Client: I have a minibinder of 81 residues and want to know what makes it better or worse against its target, a calponin-homology (CH) domain-containing protein from Euteleostomi. CH domains are best known from actin-binding proteins.
Target sequence: MIYTDWANHYLAKSGCPRLIKDLTQDIADGVLLAEIIQIIANEKVEDINSCPRSQSQMIENVDACLSFLEARGVNVQGLSSEEIWNGNLKTILGLFFNLSRYKQQQQQQQQYYQSLLELQQQVTHQATGAATTSHHKTQDMQSRSSIQ
Starting binder: DDKKEKKDEKTDEYKEIIELLLKFAKYLLKDLEEAIEELKKAGGEDEEEVEELIEEIREILDDLYELAEEIIELIQEMAEQ

The two are predicted to dock like this:
Amino acid sequence: MIYTDWANHYLAKSGCPRLIKDLTQDIADGVLLAEIIQIIANEKVEDINSCPRSQSQMIENVDACLSFLEARGVNVQGLSSEEIWNGNLKTILGLFFNLSRYKQQQQQQQQYYQSLLELQQQVTHQATGAATTSHHKTQDMQSRSSIQ
Amino acid sequence: DDKKEKKDEKTDEYKEIIELLLKFAKYLLKDLEEAIEELKKAGGEDEEEVEELIEEIREILDDLYELAEEIIELIQEMAEQ
């Protein structure tokens, strides 16, 4: 099943003892899904019940995952937590496609931000002095994140 | 006929999933083209940037390969029903 290996790559890399054997069954309670999202986003997903015992608790977990993703600009339109809990393949594939795109965007954003920092430093040095403009890319690291 | 209607519904489900996976492949092909253009611009001077772009391209190709395998499997399943 597509996305099974993709998700297990991150679960294994993080040291998670649980891996996906059946994508639609194993994410239905929202617990493993939340773990995958936390690894991808490097951020905790709040309000997850780690031991859900009812359908409503499982659906609440999936809702929390979808809300977390929506707050970060991931497209969750048409993704029903009830359909995910039910193992609807089309909905689950859409979820994982959007999640994989989010991960790729996170990587591209880091690269873009690094490039922007280099340009920002170049502009600053040109405004203050010309003699030092040529060698900025070697130092500036990813220490500055959000502004430009 | 009930039997024919259920087979037609099953076939429609396969076609919908195949169409979705083909849409995913179109997005990944666009991402691949963009990553290749960025690699060409990098020029080889920044080894770290080149390495990151190569890894991104490898991940996209792996995803495309897995999509193709899934689509083929669904077509075979649809043909066998």
């Amino acid at each position: 099943m597509i996305y099974t290996d993709w998700a297990n790559h991150y679960l294994a890399k993080s040291g998670c003892p649980r891996l996906i054997k059946d994508l639609t069954q194993d994410i239905a309670d929202g617990v493993l899904l939340a773990e995958i999202i936390q690894i991808i986003a490097n951020e905790k997903v709040e309000d997850i019940n780690s031991c859900p015992r009812s359908q409503s608790q499982m659906i609440e977990n999936v809702d929390a995952c979808l809300s977390f993703l929506e707050a970060r600009g991931v497209n969750v339109q048409g993704l029903s937590s009830e359909e995910i809990w039910n193992g609807n393949l089309k909905t689950i594939l859409g979820l994982f496609f959007n999640l994989s795109r989010y991960k790729q965007q996170q990587q591209q954003q880091q690269q873009y931000y690094q490039s922007l920092l280099e340009l920002q430093q170049q502009v600053t040095h040109q405004a203050t002095g010309a003699a030092t403009t040529s060698h900025h890319k070697t130092q500036d690291m990813q220490s500055r994140s959000s502004i430009q | 006929d009930d039997k024919k209607e259920k087979k037609d519904e099953k076939t429609d489900e396969y076609k919908e999933i195949i169409e979705l996976l083909l849409k995913f492949a179109k997005y990944l092909l666009k991402d691949l083209e963009e990553a290749i253009e960025e690699l060409k611009k990098a020029g080889g001077e920044d080894e770290e940037e080149v390495e990151e772009l190569i890894e991104e391209i490898r991940e996209i190709l792996d995803d495309l390969y897995e999509l193709a395998e899934e689509i083929i499997e669904l077509i075979q399943e649809m043909a066998e029903q």

Where does the starting binder sit, and how far can I trust the answers?

Consultant: It uses two helices joined by a loop. On helix 1, the binder's I17, L20, F24 and Y27 form a largely greasy face against the target's K90, L93, F97 and R101. Two acids flank it: E16 forms a salt bridge with the target's K90, and D31 does the same with R101 while hydrogen-bonding to Q104. On helix 2, E56 hydrogen-bonds to the target's Q108 and L67 packs against I2, near the target's N-terminus, where the binder's E66 also lies close to a like charge, D5. As for trust, every verdict on binding here rests on a computed score for the interface, and the structures are modelled too; nothing has been measured.

Client: Trial 1 is E49->M, near the start of helix 2. Should it be considered a gain-of-binding variant?

Consultant: Yes, it is predicted to gain binding, by a large margin, so it becomes the incumbent. The contacts explain this only indirectly, because neither E49 nor M49 holds a steady contact with the target. The binder does shift in the model: F24 now also packs on the target's G94, L28 reaches F97, and E52 hydrogen-bonds to S115, while Y27 loses R101. Perhaps trading a charge for a greasy side chain lets the binder settle differently.

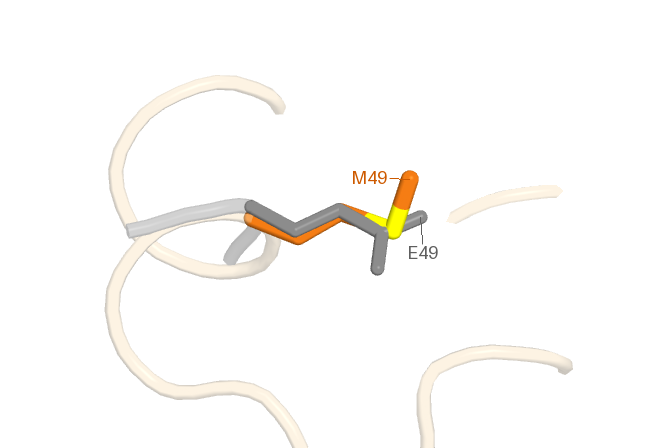
E49->M in close-up, with the old side chain in gray and the new one in orange; target residues would be blue, but none is close enough to be drawn. Here and below, any dashes link polar atoms that lie close in one sampled model; a bond that most other predictions lack is treated as absent in the text.

Client: Trial 2 is E47->R, two positions earlier, at the start of helix 2. Is this variant worth synthesizing if my goal is tighter predicted binding?

Consultant: No, it probably binds much worse, and the incumbent stays. E47 has no steady contact with the target, so no visible interaction is being removed. With R47 the model no longer settles on a pose it can trust, which leaves no new contacts to read. The mutation reverses the charge, which may matter, but the contacts don't show how.

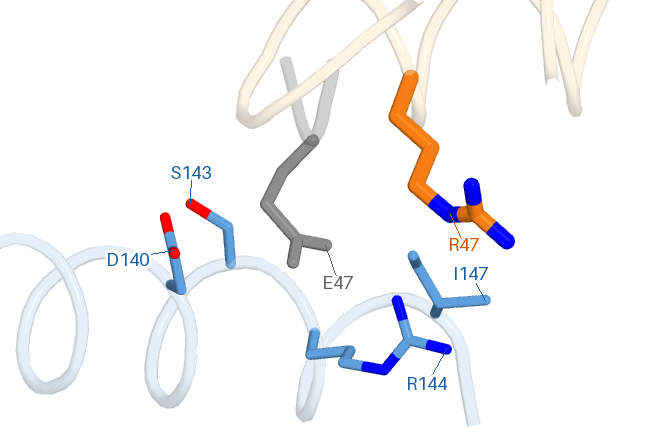
E47->R in close-up, with the target's D140, S143, R144 and I147.

Client: Trial 3 is E48->S/E56->N, both on helix 2. What is the expected outcome relative to the incumbent?

Consultant: Likely improved, plainly though not dramatically, and both mutations are carried forward. E48 sits near the target's E118, another negative charge; S48 removes that clash and makes only light contact with S115. E56 packs on the target's Q108, and N56 keeps that packing while adding a hydrogen bond to the same residue. Neutral polar side chains probably suit this stretch better than acids. The mutations came together, though, and the pose shifts as well, so the predicted gain can't be divided between them.

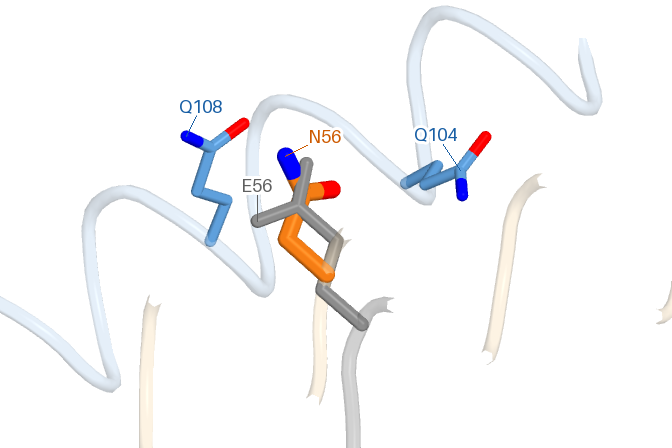
E56->N in close-up, with the target's Q104 and Q108.

Client: Trial 4 is E70->I, further along helix 2. Does it favour or disfavour binding to the target?

Consultant: It is predicted to disfavour binding strongly, so E70 stays. In the incumbent, E70 packs on the target's M1 and I2, and its side chain hydrogen-bonds to the backbone of I2. Isoleucine could in principle pack against greasy neighbours, but it can't make that hydrogen bond, which is the likeliest reason for the drop. No reliable pose comes out for the variant, so its actual contacts are unknown.

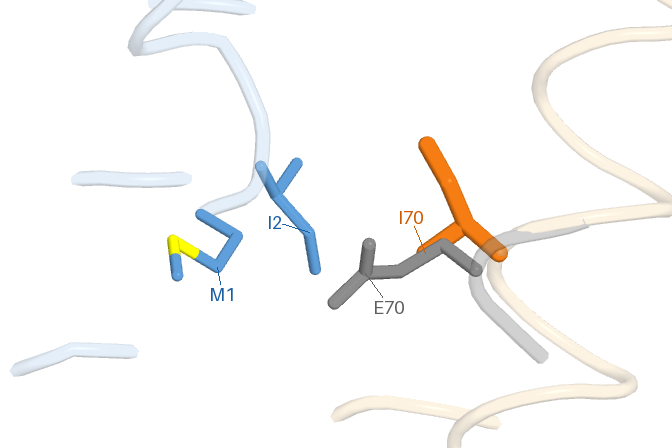
E70->I in close-up, with the target's M1 and I2.

Client: Trial 5 is E66->M, one turn before E70 on helix 2. Should it be considered a gain-of-binding variant?

Consultant: No, predicted binding is neutral, and the incumbent is kept. E66 only grazes the target's I2, whereas M66 packs on both I2 and Y3. That looks like an improvement on paper, and D63 also picks up a hydrogen bond to Q104. But the pose shifts, and the binder's D46 ends up near the target's E118, a like charge. The gains and that cost may roughly cancel.

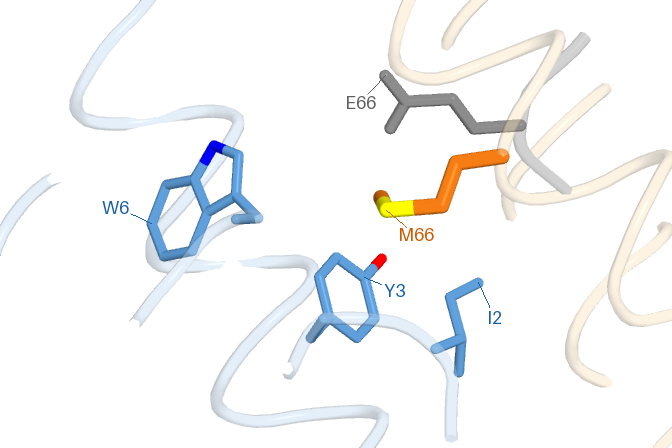
E66->M in close-up, with the target's I2, Y3 and W6.

Client: Trial 6 is D46->N, in the loop between the helices. Is it worth synthesizing if I want tighter predicted binding?

Consultant: No, it probably binds much worse, and D46 is retained. The change is small in size but removes the negative charge. D46 has no steady contact with the target, and the model gives no dependable pose for N46, so the contacts don't account for the loss.

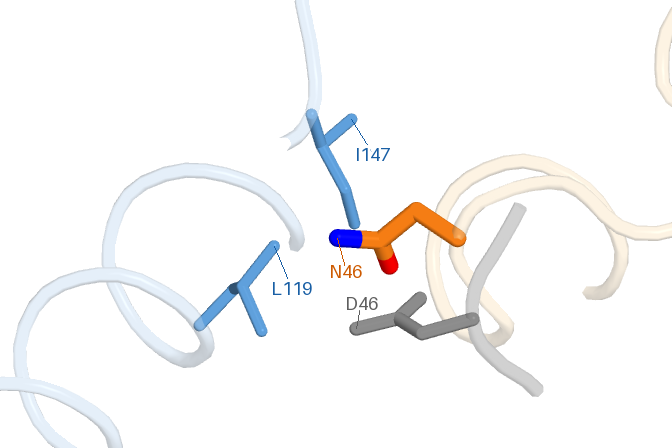
D46->N in close-up, with the target's L119 and I147.

Client: Trial 7 is F24->D, in the middle of helix 1. What outcome do you expect relative to the incumbent?

Consultant: Likely impaired, and severely, so F24 remains. F24 packs on the target's L93, G94 and F97. D24 keeps some packing on F97 and gains a hydrogen bond to Y3, but it loses L93 and G94, and the binder's L28 comes away from F97 too. E66 also drifts close to the target's D5, its own charge type. A small charged side chain is probably a poor replacement for a large aromatic one on a greasy patch.

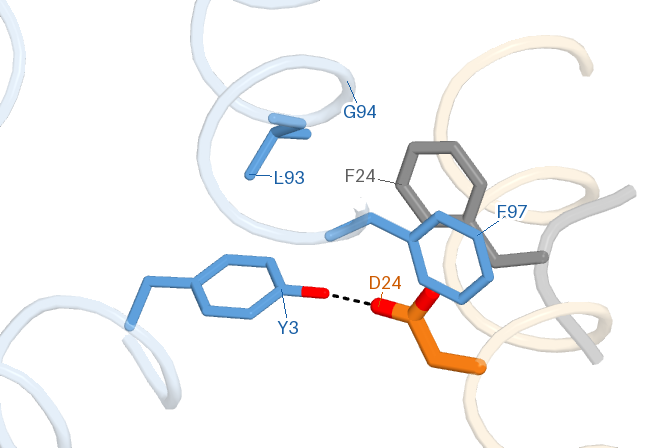
F24->D in close-up, with the target's Y3, L93, G94 and F97.

Client: Trial 8 is E66->Q, back on helix 2. Does it favour or disfavour binding?

Consultant: Neither, according to the prediction, and the incumbent is unchanged. Glutamine is close to glutamate in size but uncharged, and both only graze the target's I2. With so little contact before or after, the charge at this position seems to matter little.

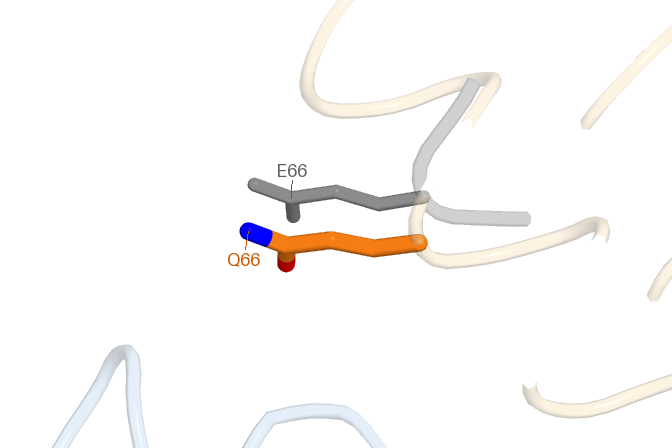
E66->Q in close-up; no target residue is close enough to be drawn.

Client: Trial 9 is D31->W/D46->L, pairing a position late in helix 1 with the loop. Should this be considered a gain-of-binding variant?

Consultant: No, it is predicted to lose binding heavily, and neither mutation is kept. D31 forms a salt bridge with the target's R101, which an uncharged tryptophan can't replace. D46 has no steady target contact to lose. The model finds no convincing pose for the pair, and since the two changes were made together, the loss can't be pinned on either one.

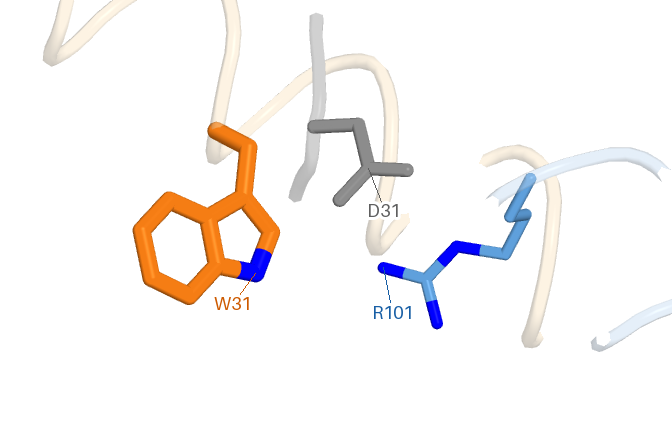
D31->W in close-up, with the target's R101.

Client: Trial 10 is E16->V, near the start of the helix 1 contact face. Is it worth synthesizing for tighter predicted binding?

Consultant: No, it probably binds far worse, so E16 stays. In the incumbent E16 only lightly touches the target's K90, though the starting design had a salt bridge there. Valine is shorter and uncharged, so it gives up any attraction to that lysine, which may be the cause. Without a reliable pose for V16, that remains an inference.

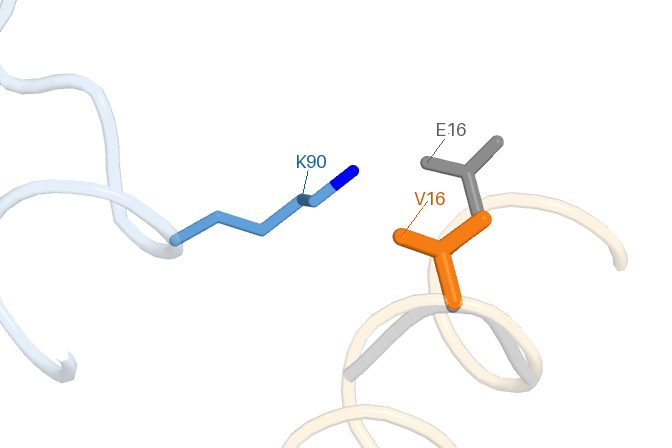
E16->V in close-up, with the target's K90.

Client: Trial 11 is D46->E, in the loop again, this time keeping the charge. What do you expect relative to the incumbent?

Consultant: Likely impaired, again by a large margin, and D46 is retained. Glutamate has the same charge and is only slightly longer, so negative charge alone evidently isn't enough to satisfy the prediction here. D46 still shows no steady target contact, and E46 yields no trustworthy pose. The interface contacts leave this one unexplained.

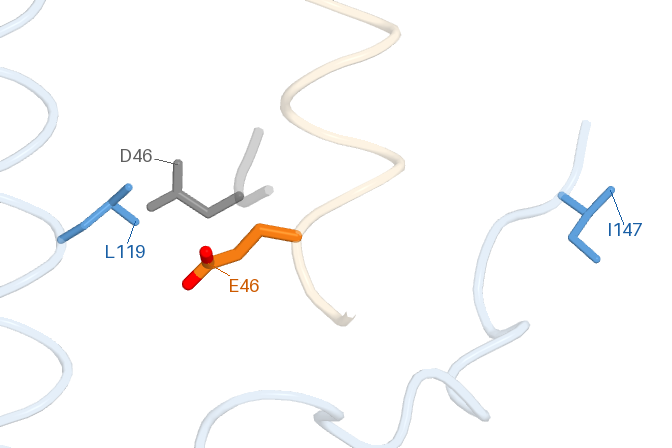
D46->E in close-up, with the target's L119 and I147.

Client: Trial 12 is F24->Q, a polar but uncharged side chain at the centre of helix 1. Does it favour or disfavour binding?

Consultant: It is predicted to disfavour binding strongly, and F24 is kept. Q24 hydrogen-bonds to the target's Y3 and still packs on F97, but contact with L93 and G94 is gone. Elsewhere L28 loses F97 and N56 loses its packing on Q108, while E16 gains packing on K90 and E66 moves near the like charge of D5. D24 was uncompetitive too, so the likely problem is the loss of greasy, aromatic bulk rather than charge alone.

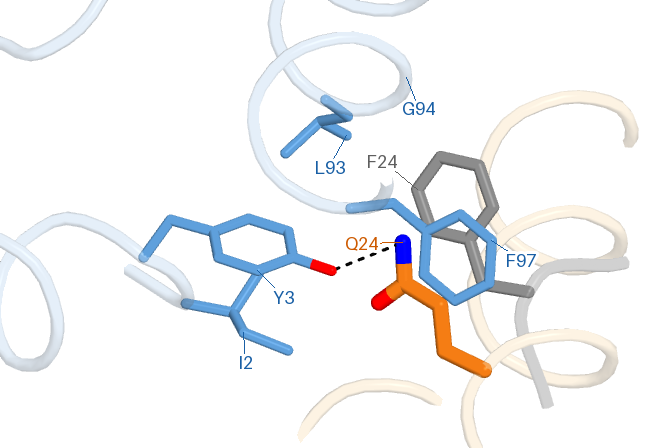
F24->Q in close-up, with the target's I2, Y3, L93, G94 and F97.

Client: Trial 13 is L20->F, one turn before F24. Should it be considered a gain-of-binding variant?

Consultant: No, it is predicted to lose binding, and by a lot, so L20 remains. L20 packs on the target's K90 and L93. Phenylalanine is also greasy, so greasiness isn't what is lost; its larger ring may simply not fit. The model offers no dependable pose to confirm that.

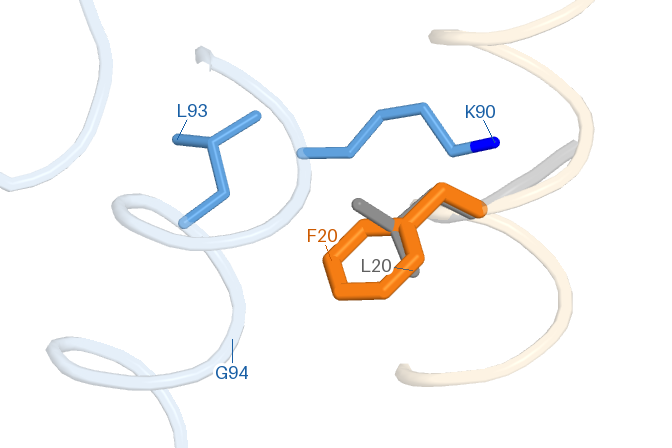
L20->F in close-up, with the target's K90, L93 and G94.

Client: Trial 14 is E52->N, on helix 2 between M49 and N56. Is it worth synthesizing if my goal is tighter predicted binding?

Consultant: Yes, likely worth it: the predicted improvement is plain, and N52 joins the incumbent. E52 packs on the target's Q111. N52 keeps that packing and adds side-chain hydrogen bonds to the backbone of Q111 and to S115. E59 also gains a hydrogen bond to Q107. A shorter, neutral amide probably suits this polar stretch better than an acid does.

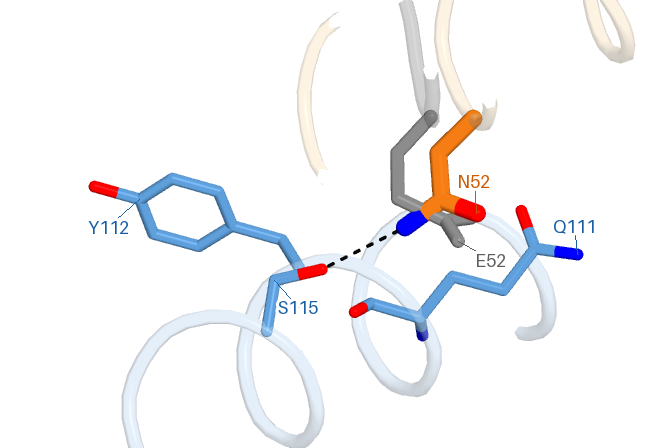
E52->N in close-up, with the target's Q111, Y112 and S115.

Client: Trial 15 is D31->E, which keeps the acid on helix 1. What is the expected outcome relative to the incumbent?

Consultant: Likely impaired, and severely, so D31 stays. D31 holds a salt bridge with the target's R101, and glutamate carries the same charge on a longer side chain. Length is therefore the likely difference, though the variant's pose is too uncertain to show what happens to the salt bridge.

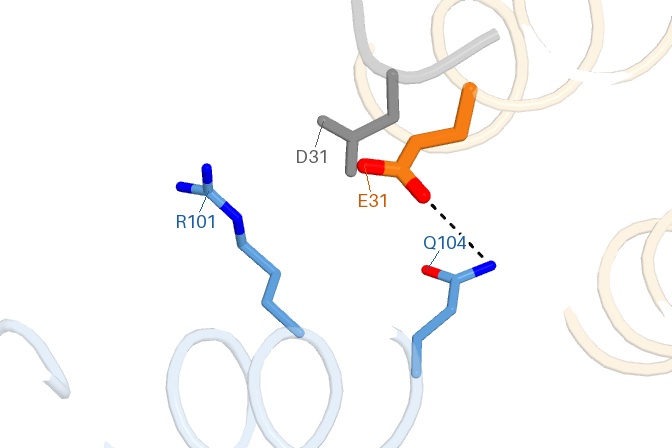
D31->E in close-up, with the target's R101 and Q104.

Client: Trial 16 is D46->A, the loop position with a small, uncharged side chain. Does it favour or disfavour binding?

Consultant: It is predicted to disfavour binding strongly, and the incumbent holds. D46 now just brushes the target's Q122, too slight a contact to explain a drop this large. A46 gives no reliable pose. Asparagine and glutamate fared no better here, so aspartate itself seems to be preferred, for reasons the contacts don't reveal.

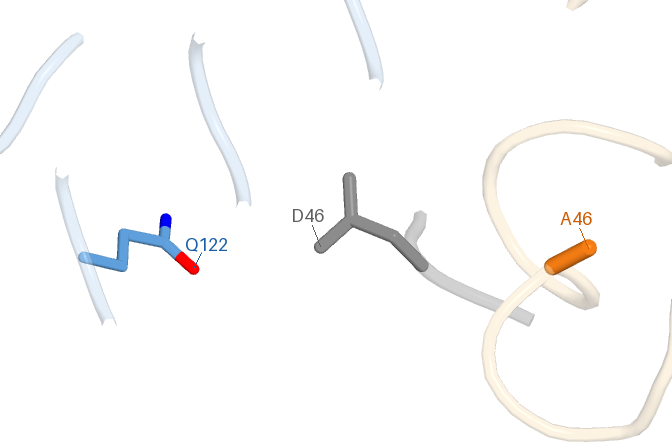
D46->A in close-up, with the target's Q122.

Client: Trial 17 is E70->D, keeping the acid late in helix 2. Should it be considered a gain-of-binding variant?

Consultant: No, it is predicted to lose binding by a large margin, so E70 is kept. D70 still hydrogen-bonds to the backbone of the target's I2, but it packs on M1 instead of I2. The whole pose shifts: F24 trades G94 for Y3, L28 loses F97 and M49 loses S115, while E66 packs on I2 but nears the like charge of D5. The shorter acid may keep its hydrogen bond only at the expense of contacts elsewhere.

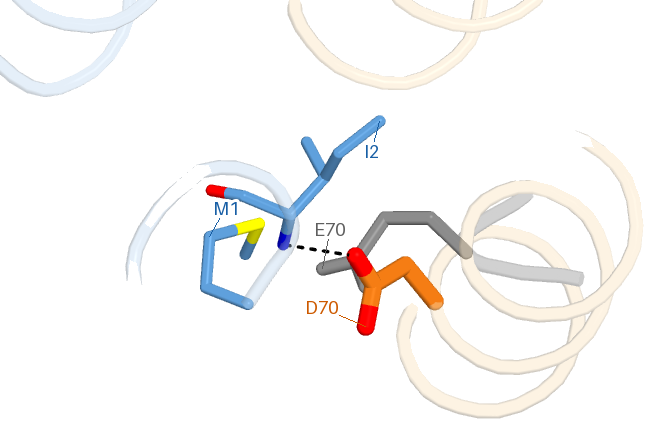
E70->D in close-up, with the target's M1 and I2.

Client: Trial 18 is I60->L, midway along helix 2. Is it worth synthesizing for tighter predicted binding?

Consultant: No, it probably binds much worse, and I60 stays. The two side chains are equally greasy and differ only in shape. I60 barely meets the target's Q104, and L60 brings no pose worth reading, so the contacts don't explain the size of the loss.

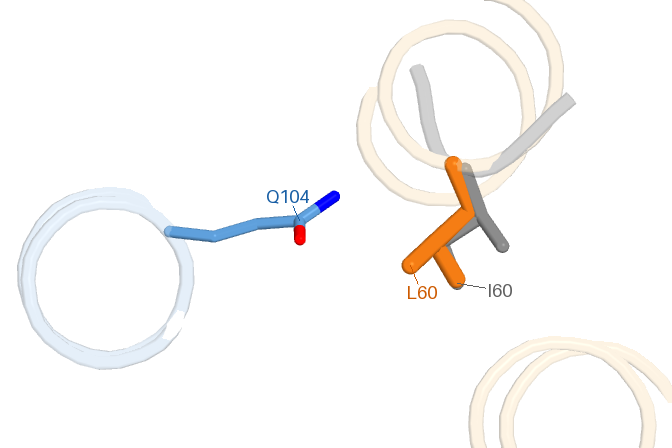
I60->L in close-up, with the target's Q104.

Client: Trial 19 is E47->S/E70->D, both on helix 2. What do you expect relative to the incumbent?

Consultant: Likely impaired, again heavily, and neither mutation is carried forward. E70 hydrogen-bonds to the backbone of the target's I2 and packs on it, while E47 has no steady contact. E70->D was already predicted to be damaging alone, so it may account for much of this. The separate effect of E47->S can't be told, and the pair gives no confident arrangement to inspect.

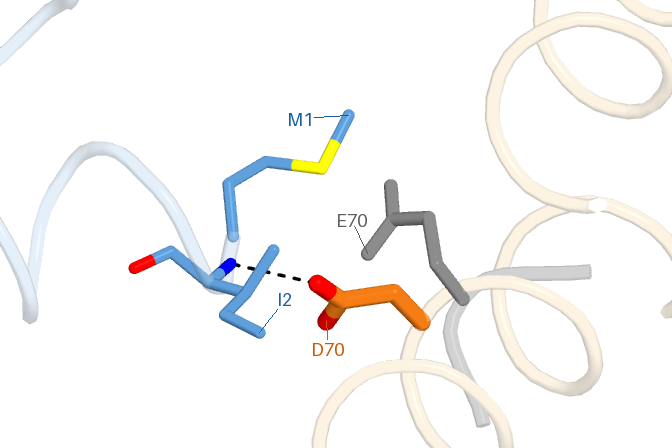
E70->D in close-up, with the target's M1 and I2.

Client: Which design is the overall best, then?

Consultant: The incumbent from trial 14, carrying E48->S/E49->M/E52->N/E56->N. It is predicted to be far better than the starting binder.
Final binder: DDKKEKKDEKTDEYKEIIELLLKFAKYLLKDLEEAIEELKKAGGEDESMVENLIENIREILDDLYELAEEIIELIQEMAEQ

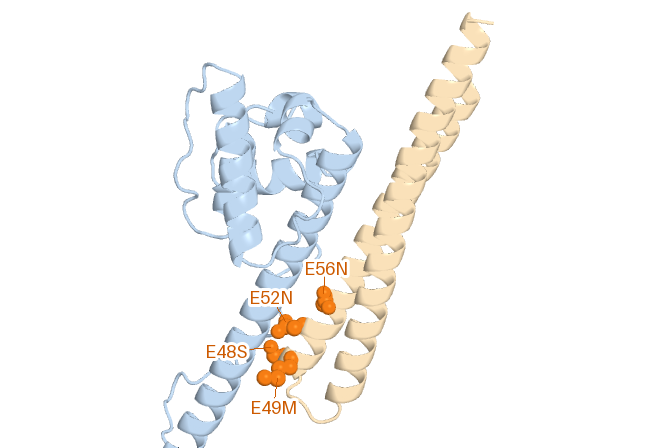
The whole final complex, target in pale blue and binder in pale orange, with the side chains that differ from the start shown as orange spheres.

Client: What does this target want from a binder?

Consultant: The predictions favor a greasy face on helix 1, with I17, L20, F24, Y27 and L28 lying against the target's L89, L93, G94 and F97. Position 24 wants aromatic bulk, since both polar replacements fail, and position 20 wants leucine rather than a larger ring. At the edges, keep E16 facing K90 and D31 facing R101; even glutamate is a poor substitute at 31.

On helix 2, the predictions favor neutral side chains where the start had four acids. In the final model M49 packs on the target's Y112, S115 and L116, S48 hydrogen-bonds to S115, N52 to S115 and the backbone of Q111, and N56 to Q108. The benefits of S48 and N56 were never separated. Near the target's N-terminus, L67 packs on I2, and E70 should stay glutamate, because neither a greasy residue nor a shorter acid replaces it.

Avoid altering D46, where every replacement tried is predicted to hurt, though leucine was tested only alongside D31->W. Be wary too of I60->L and E47->R: a position with little or no target contact can still matter greatly to the prediction. E66 is the tolerant one, with methionine and glutamine both about neutral. I17, Y27, L28, E59 and L67 were never varied, so their importance is inferred from modelled contacts alone.